# Minibinder design against a Bacillota RiboL-PSP-HEPN domain protein

The target was a RiboL-PSP-HEPN domain-containing protein from Bacillota; the sequence used may represent just one domain. Its site combined helices and loops, with exposed aromatic and aliphatic side chains among charged ones. All structures and effects described here came from computational prediction, not from measurement.

Target sequence: MSEQKRSKEYKHLEKRISQIEKNFKFNQSINGITNLQADRLRGLRLLCHAELEDYFESVALKLLTKAEKRWVEKKIANYNLSSLFIWHDKIDKNDTNDTKARMIIADYRKEIKSNHGIKEDNIKKLFGPLGYKTDDFDSTFISTLSSFGALRGETAHMSANKTQQPLDQNTELKRIKDLLKGIADFEDVLNSK

Starting binder: MLEVTFDVIDKLMSDPEFKKQKSEYFNSKRFGSPDSPESEDAFDEFVDKLYDKGYELLAKLKK

Co-folded model of the target and the binder:
Amino acid sequence: MSEQKRSKEYKHLEKRISQIEKNFKFNQSINGITNLQADRLRGLRLLCHAELEDYFESVALKLLTKAEKRWVEKKIANYNLSSLFIWHDKIDKNDTNDTKARMIIADYRKEIKSNHGIKEDNIKKLFGPLGYKTDDFDSTFISTLSSFGALRGETAHMSANKTQQPLDQNTELKRIKDLLKGIADFEDVLNSK
Amino acid sequence: MLEVTFDVIDKLMSDPEFKKQKSEYFNSKRFGSPDSPESEDAFDEFVDKLYDKGYELLAKLKK
């Protein structure tokens, strides 16, 4: 039921995560997992990380696009644009207000494009300029997200021949489920401003 | 949700105290590393002060 307040970006993320999980699931033996199964879990982690990263960047871009549209149509700065004016480090030009807003929006759009990752610092850089302080977000969620991002970096850099700590399918699936729950709460924080 | 006209934004951006705090933030950022715990704590604290001041001024100007 949901006359759900979840965004299109969240629904897309859920669908993509579900498809990835379905494609990479296997029947895990009590005797451990094969090399192929370990590769499937590494793939699951990397692909889910890519979808999570796309989610956060898409949400930031949506907020920016809505702020830009409001400004262009009504010359009104919503919460996010007002925060971008506060955050932007070049403030003392004698430009018109339309020129200032276009510069600020363009500079922030470049920040979104340059983002690579989902760790705490990535979230701060994406959403701080939009007016969302570190303390606005649940610290356990941010820590879990950062840990997942660190595991992706480790997975991407390690040789296929190097033995990793044994992977467990249920642990990875639970971690991803917990992240999706945390993102739902994250959206509530974004919508509260 | 807060929405303001550009007149309010101009008053905020012209406020001497706001300009001073913002200048101090960007000067300190040049000397800190974002990867160190001390820089991370200082960054978070300064961002909180910057937004608190900005929204205080916007709320006063919005009447």
């Amino acid at each position: 039921m949901s006359e759900q307040k979840r965004s299109k970006e969240y629904k897309h993320l859920e669908k993509r995560i579900s498809q990835i999980e379905k494609n990479f699931k296997f029947n895990q033996s009590i005797n451990g997992i094969t090399n192929l199964q370990a590769d499937r879990l590494r793939g699951l982690r990397l692909l889910c990380h890519a979808e999570l990263e796309d989610y956060f960047e898409s949400v930031a871009l949506k907020l920016l696009t809505k702020a830009e549209k409001r400004w262009v149509e009504k010359k009104i700065a919503n919460y996010n644009l007002s925060s971008l004016f506060i955050w932007h480090d070049k403030i003392d030009k004698n430009d018109t207000n339309d020129t200032k807003a276009r510069m600020i929006i363009a500079d922030y759009r470049k920040e979104i494009k340059s983002n690579h990752g989902i760790k705490e610092d990535n979230i701060k850089k994406l959403f701080g300029p939009l007016g969302y302080k570190t303390d606005d977000f649940d610290s356990t969620f941010i820590s879990t997200l950062s840990s997942f991002g660190a595991l992706r970096g480790e997975t991407a850099h390690m040789s296929a021949n190097k033995t990793q700590q044994p992977l467990d399918q249920n642990t990875e699936l639970k971690r991803i489920k917990d992240l999706l729950k945390g993102i739902a709460d994250f959206e509530d924080v974004l919508n509260s401003k | 949700m807060l929405e303001v006209t550009f007149d309010v934004i101009d008053k905020l951006m012209s406020d001497p105290e706001f300009k001073k705090q913002k200048s101090e933030y960007f000067n300190s950022k040049r000397f800190g590393s974002p990867d160190s715990p001390e820089s991370e704590d200082a960054f978070d604290e300064f961002v909180d002060k910057l937004y608190d001041k900005g929204y205080e001024l916007l709320a006063k100007l919005k009447k």

The binder had an N-terminal loop and three helices. It was 63 residues long, so every higher residue number belongs to the target.

## 1. Ile9→Tyr + Phe18→Tyr + Phe26→Tyr

Ile9, in helix 1, lay against target Ala77, Ser82 and Phe85. In helix 2, Phe18 touched Ile86 and Phe26 touched Asp89. The three tyrosines were expected to hurt relative to the starting binder, and no reliable bound structure emerged. A ring at position 9 may have been too bulky for that snug, largely nonpolar spot.

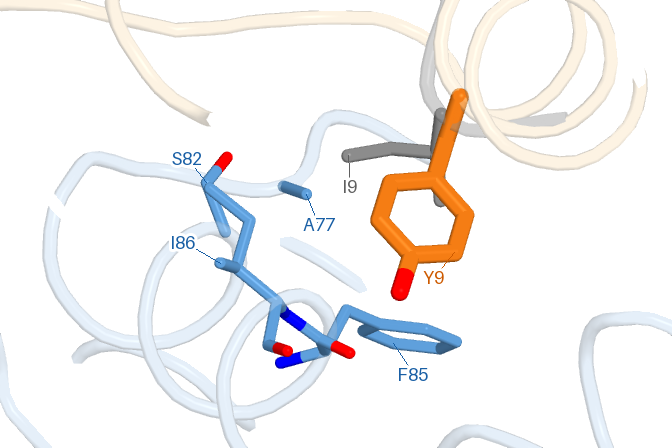
Ile9→Tyr beside target Ala77, Ser82, Phe85 and Ile86, with the old side chain gray, the new one orange and target residues blue. Dashes in these pictures mark polar contacts in a single prediction; only those that persist from model to model count as bonds in the text.

## 2. Leu2→Ile + Phe18→Asp

Leu2, in the N-terminal loop, formed a backbone hydrogen bond with target Tyr79, while Phe18 rested on Ile86. This pair was expected to hurt, and the binder's placement became uncertain. Isoleucine could offer the same backbone bond, so a charge against nonpolar Ile86 seemed the likelier cost.

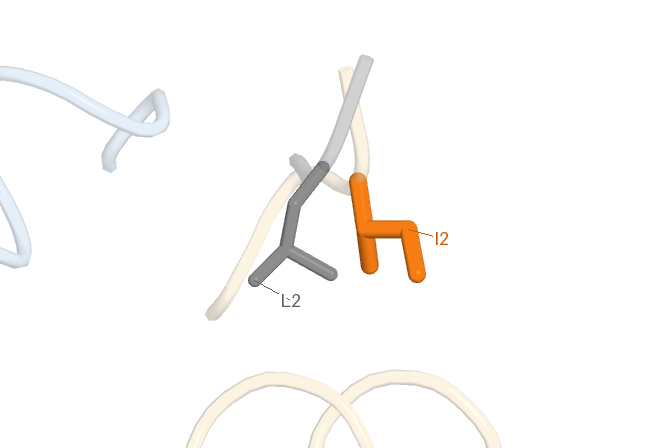
Leu2→Ile, with no target residue near enough to draw.

## 3. Phe18→His + Tyr51→Arg

Phe18 contacted target Ile86. Tyr51, in helix 3, lay across Ser83, Ile86, Trp87 and Gly128 and hydrogen-bonded to the Gly128 backbone. Together the changes were expected to help, and this design became the current lead.

His18 still touched Ile86. Arg51 kept the Gly128 bond and Trp87 contact and reached Gly131, although binder Phe6 lost Phe85 and Ile9 lost Ser82. Arginine's long, hydrogen-donating side chain plausibly suited the exposed backbone, but neither change was tested alone.

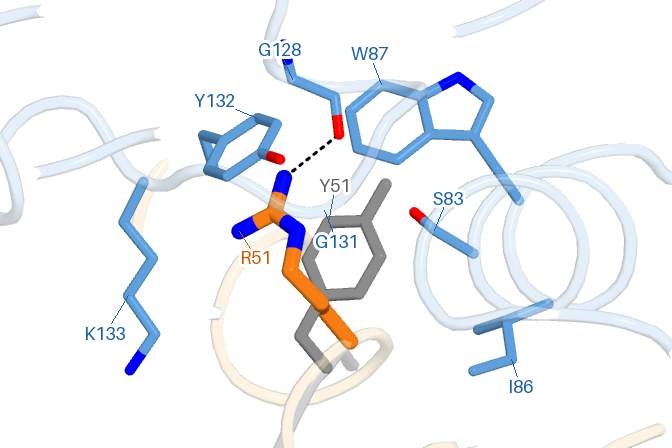
Tyr51→Arg among target Ser83, Ile86, Trp87, Gly128 and Gly131.

## 4. Met1→Gln + Glu3→Arg + Arg51→Tyr

Met1 touched target Lys193. Glu3 made a salt bridge with Arg70 and lay against Ile76 and Asn78, and Arg51 bonded to Gly128. The combination was expected to hurt badly, leaving no dependable model of the complex. Tyr51 had fitted the starting interface, so suspicion fell more on the positive charge placed opposite Arg70.

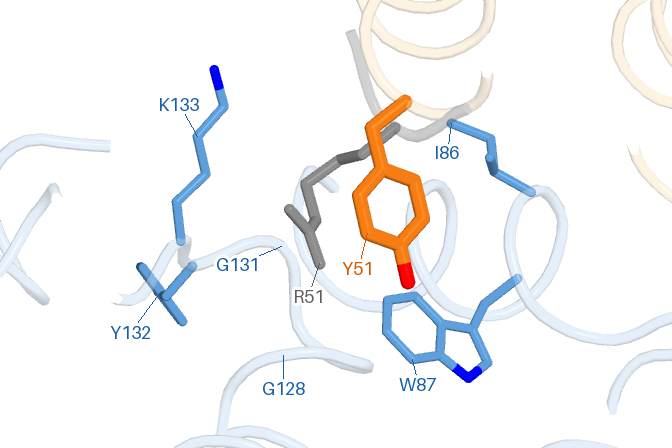
Arg51→Tyr, overlaid on the earlier design's pose, near target Trp87, Gly128 and Gly131.

## 5. Asp10→Phe + Arg51→Gly

Asp10, in helix 1, hydrogen-bonded to target Asn97; Arg51 contacted Trp87, Gly131 and the Gly128 backbone. These changes were expected to hurt greatly, and the binder could not be placed with confidence. Neither new side chain could hydrogen-bond, and glycine may also have loosened helix 3.

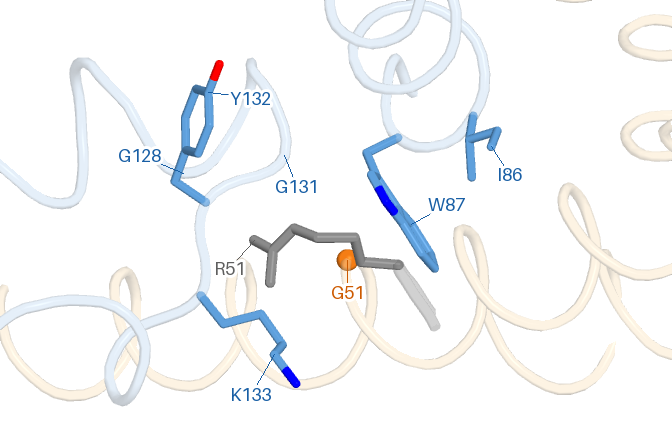
Arg51→Gly near target Trp87, Gly128 and Gly131.

## 6. Phe6→Asp + Lys22→Leu + Arg51→Gln

Phe6, in helix 1, nestled against target Trp71, Lys75 and Asn97, with a backbone hydrogen bond to Asn97. Lys22, in helix 2, bonded to the backbones of Phe85 and His88 and touched Asp89. Arg51 bonded to Gly128. This set was expected to hurt severely, and no trustworthy complex resulted. Putting a charge beside Trp71 and removing lysine's amine were both plausible causes.

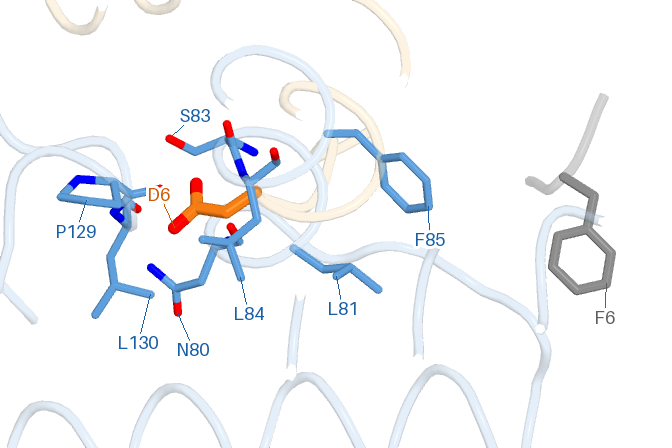
Phe6→Asp, overlaid on the earlier design's pose, with target Leu81, Leu84, Phe85 and Leu130.

## 7. Asp10→Ser + Val47→Pro + Gly54→Gln

Asp10 bonded to target Asn97. In helix 3, Val47 touched Trp87 and Gly54 grazed Ile86. The design was expected to hurt.

Ser10 scarcely reached Asn97, and Pro47 stayed against Trp87. Gln54 gained contact with Ile86, but binder His18 and Leu58 both lost it. Proline may have distorted the helix, or glutamine may have crowded its neighbors away from Ile86.

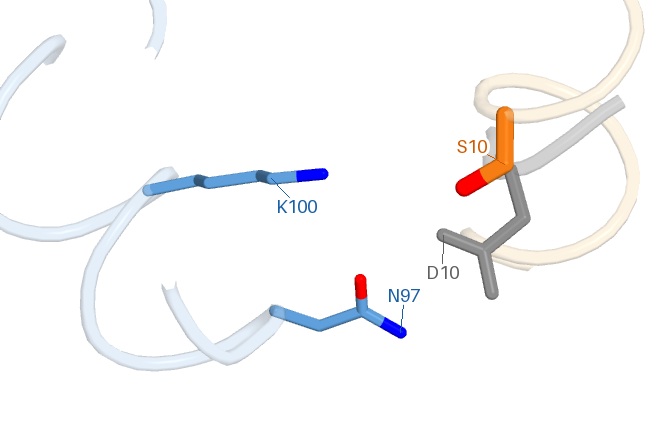
Asp10→Ser beside target Asn97 and Lys100.

## 8. Glu3→Arg + Asp10→Glu + Leu12→Val

Glu3 paired with target Arg70, Asp10 bonded to Asn97, and Leu12, in helix 1, brushed Ile86. The changes were expected to hurt heavily, with the binding arrangement unresolved. The other two substitutions were fairly conservative, so repulsion between binder Arg3 and target Arg70 again seemed likely.

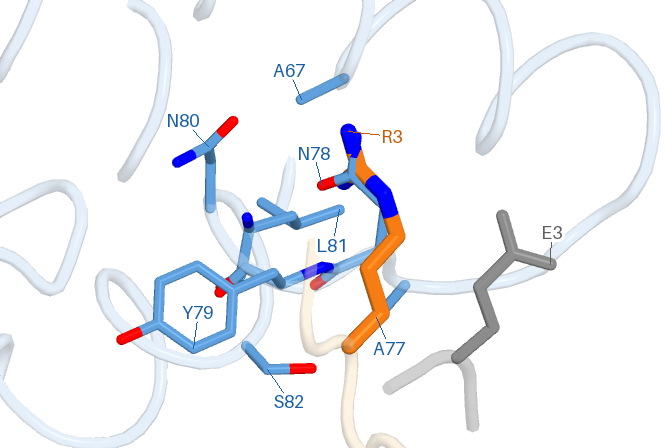
Glu3→Arg, overlaid on the earlier design's pose, near target Ala77, Asn78 and Tyr79.

## 9. Val4→Ile + Ile9→Leu + Met13→Leu

Val4 made a backbone hydrogen bond with target Ala77. Along helix 1, Ile9 touched Ala77 and Phe85, and Met13 touched Phe85. Although all three stayed hydrophobic, they were expected to hurt substantially, and no convincing placement was found. Side-chain shape may have mattered here, but the contacts did not explain so large a loss.

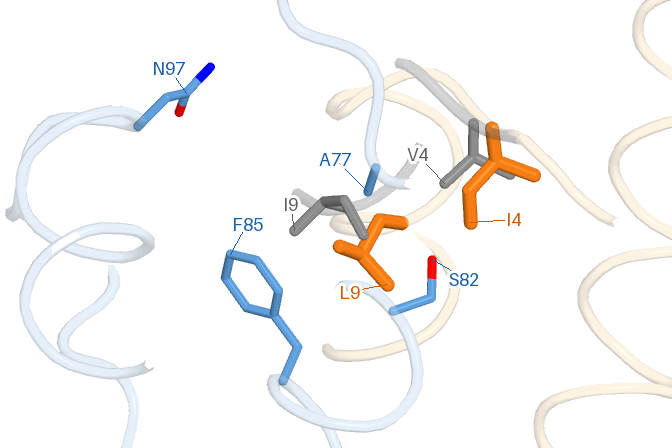
Ile9→Leu and Val4→Ile near target Ala77, Ser82, Phe85 and Asn97.

## 10. Phe6→Leu + Lys22→Phe + Asp48→Leu

Phe6 lay against target Trp71, Lys75 and Asn97, and Lys22 bonded to the Phe85 and His88 backbones. Asp48, in helix 3, touched Lys133. This combination was expected to hurt a great deal and gave no reliable complex. As in design 6, position 22 could no longer donate side-chain hydrogen bonds, a possible shared cause.

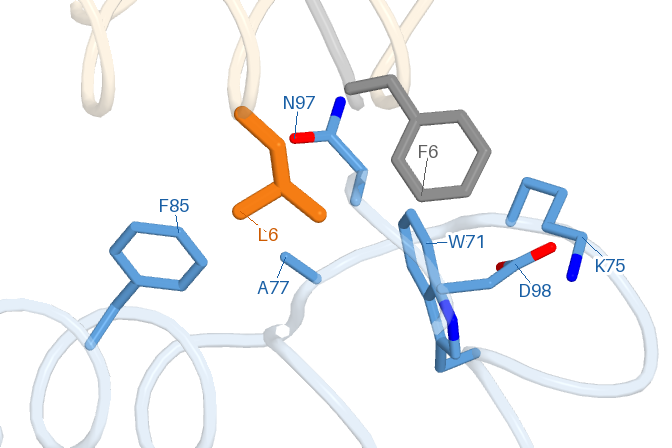
Phe6→Leu among target Trp71, Lys75, Phe85 and Asn97.

## 11. Leu12→Ile + His18→Lys + Phe26→Glu

Leu12 skimmed target Ile86, His18 rested on it, and Phe26 lay against Asp89. The new residues were expected to hurt markedly, and the binder's position was left in doubt. Glu26 could have been repelled by Asp89, while Lys18 brought a charge toward nonpolar Ile86.

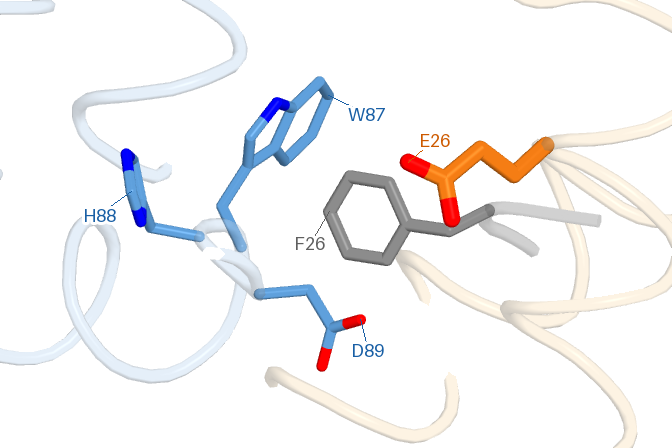
Phe26→Glu, overlaid on the earlier design's pose, beside target Trp87, His88 and Asp89.

## 12. Phe6→Met + Ser28→Ala + Tyr55→Phe

Phe6 contacted target Trp71, Lys75 and Asn97, whereas Ser28, in helix 2, had no consistent partner. Tyr55, in helix 3, touched Tyr79, Ser83, Ile86 and Gly131 and bonded to the Tyr79 backbone. The trio was expected to help, replacing design 3 as the current lead.

Met6 kept Trp71 and Asn97 and gained Phe85, giving up Lys75 and the backbone bond to Asn97. Phe55 stayed against Tyr79, Ser83 and Ile86 without its hydrogen bond. Flexible methionine may have fitted better between the aromatic rings, and Ala28, still without a steady contact, may have stabilized its helix.

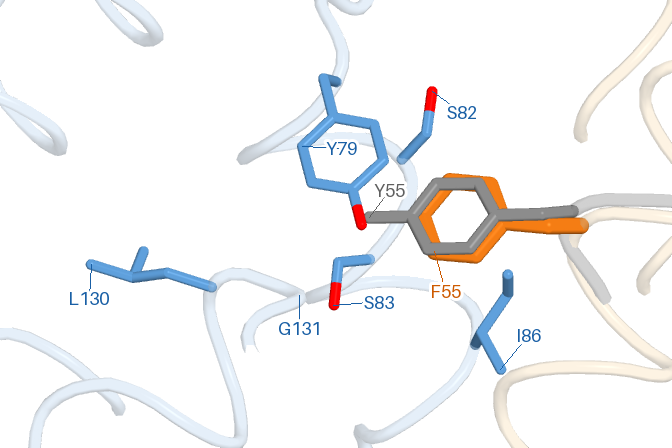
Tyr55→Phe near target Tyr79, Ser83, Ile86 and Gly131.

## 13. Glu3→Asn + Asp44→Ser

Both old residues made salt bridges: Glu3 with target Arg70, and Asp44, in helix 3, with Lys124. Replacing them was expected to hurt sharply.

Asn3 hydrogen-bonded to Arg70 and kept Ile76 but lost Asn78, and Ser44 hardly reached Lys124. Binder Arg51 gained contact with Gly128, which apparently could not make up for the missing charge pairs.

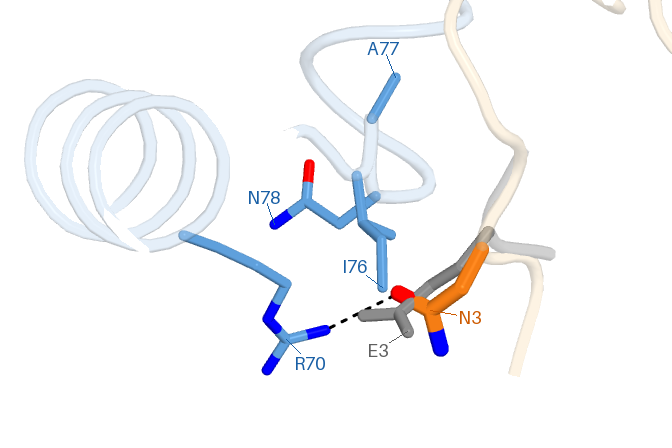
Glu3→Asn beside target Arg70, Ile76, Ala77 and Asn78.

## 14. Leu2→Lys + Lys22→Leu + Leu58→Arg

Leu2 paired with the backbone of target Tyr79, and Lys22 bonded to the Phe85 and His88 backbones. Leu58, in helix 3, leaned on Ile86. The design was expected to hurt severely, with no credible bound structure. Losing the Lys22 amine again accompanied a large drop, though a charge beside Ile86 could also have contributed.

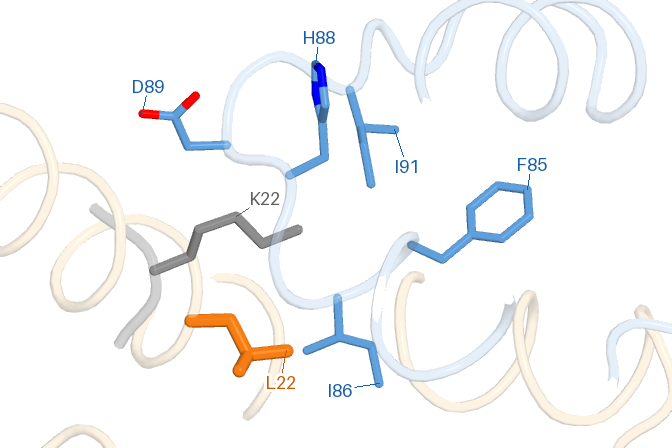
Lys22→Leu near target Phe85, Ile86, His88 and Asp89.

## 15. Asp10→Asn + Met13→Leu + Val47→Asp

In the current lead, Asp10 only grazed target Asn97 and Lys100, Met13 touched Phe85 and Ile91, and Val47 touched Trp87. These changes were expected to help, and were carried forward.

Asn10 hydrogen-bonded to both Asn97 and Lys100, perhaps because an amide can both donate and accept. Leu13 kept only Ile91, and Asp47 made little contact with Trp87. Elsewhere in the binder, Leu12 settled on Ile86, Arg51 gained Gly128 but lost Lys133, and Asp48 approached the like-charged Asp135. Leu13's presence here suggested that it had not by itself caused the loss in design 9.

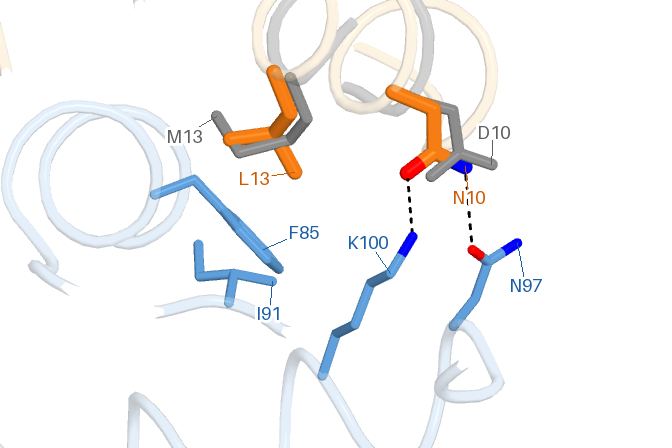
Asp10→Asn and Met13→Leu with target Phe85, Ile91, Asn97 and Lys100.

## 16. Glu3→Gln + Asn10→Leu

Glu3 held its salt bridge with target Arg70, and Asn10 bonded to Asn97 and Lys100. The pair was expected to hurt.

Gln3 kept a neutral hydrogen bond to Arg70 but lost Asn78, while Leu10 merely lay against Asn97. Binder Leu13 regained Phe85, but Ile9, Leu12 and Lys22 lost contact with Ser82, Ile86 and the body of His88, respectively. Weaker polar pairing at both changed positions was the likely reason.

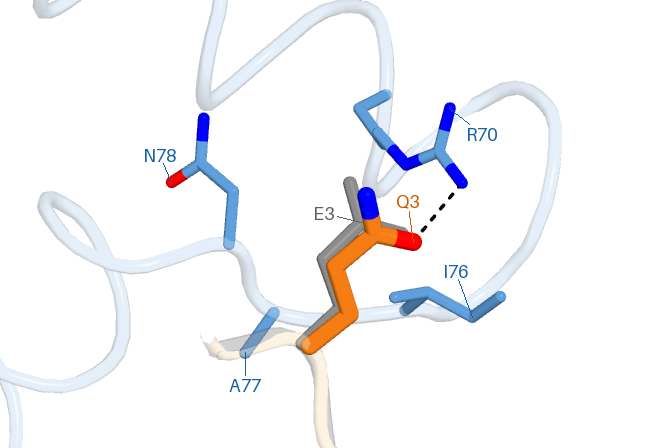
Glu3→Gln beside target Arg70, Ile76, Ala77 and Asn78.

## 17. Gly32→Ala + Lys63→Asn

Gly32 sat in the loop between helices 2 and 3, and Lys63 at the C-terminus; neither had a lasting target contact. The changes were expected to help, making this the current lead. Neither new residue engaged the target steadily, so the contacts offered no explanation. Alanine may have stiffened the loop.

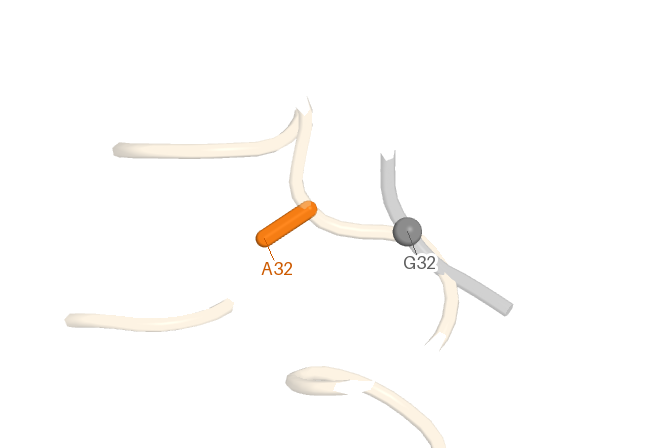
Gly32→Ala, with no target residue within drawing range.

## The resulting binder and what the target favored

Design 17 was the best overall, combining the changes from designs 3, 12, 15 and 17. Its interface was modelled with confidence, and it was predicted to be far better than the starting binder.

Final binder: MLEVTMDVINKLLSDPEHKKQKSEYFNAKRFASPDSPESEDAFDEFDDKLRDKGFELLAKLKN

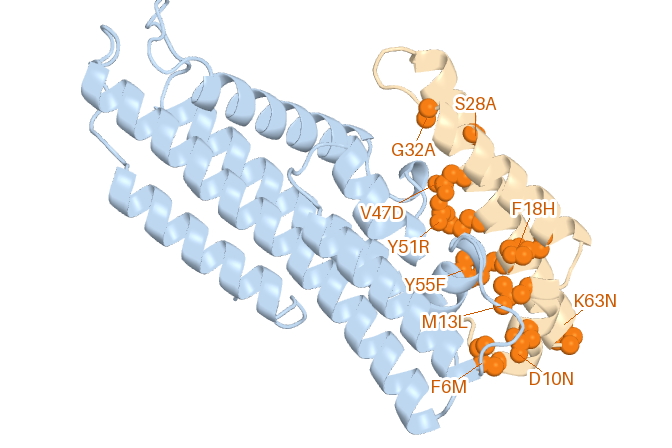
The whole final complex, with the target pale blue, the binder pale orange and side chains that differ from the start as orange spheres.

Because changes always came in groups, individual preferences remained inferences. The predictions favored an N-terminal loop whose residues 2 and 4 paired with the backbones of target Tyr79 and Ala77. They also favored nonpolar side chains over the hydrophobic surface: Met6 against Trp71 and Phe85, Ile9 against Ala77 and Phe85, Leu13 against Ile91, and Leu12, Leu50, Phe55 and Leu58 around Ile86. His18 also touched Ile86, while aromatic Tyr25 and Phe26 lay against Trp87.

Around that core, the favored designs placed binder acids opposite target bases: Glu3 with Arg70, Asp44 with Lys124 and Asp52 with Lys133. Long hydrogen-bond donors reached exposed backbone, Lys22 at Phe85, Ile86 and His88, and Arg51 at Gly128. An amide at position 10 bridged Asn97 and Lys100.

The predictions disfavored every design that replaced Glu3, Ile9 or Lys22. They also argued against charged residues at positions 6, 18, 26 and 58, and against proline at 47 or glycine at 51 within helix 3.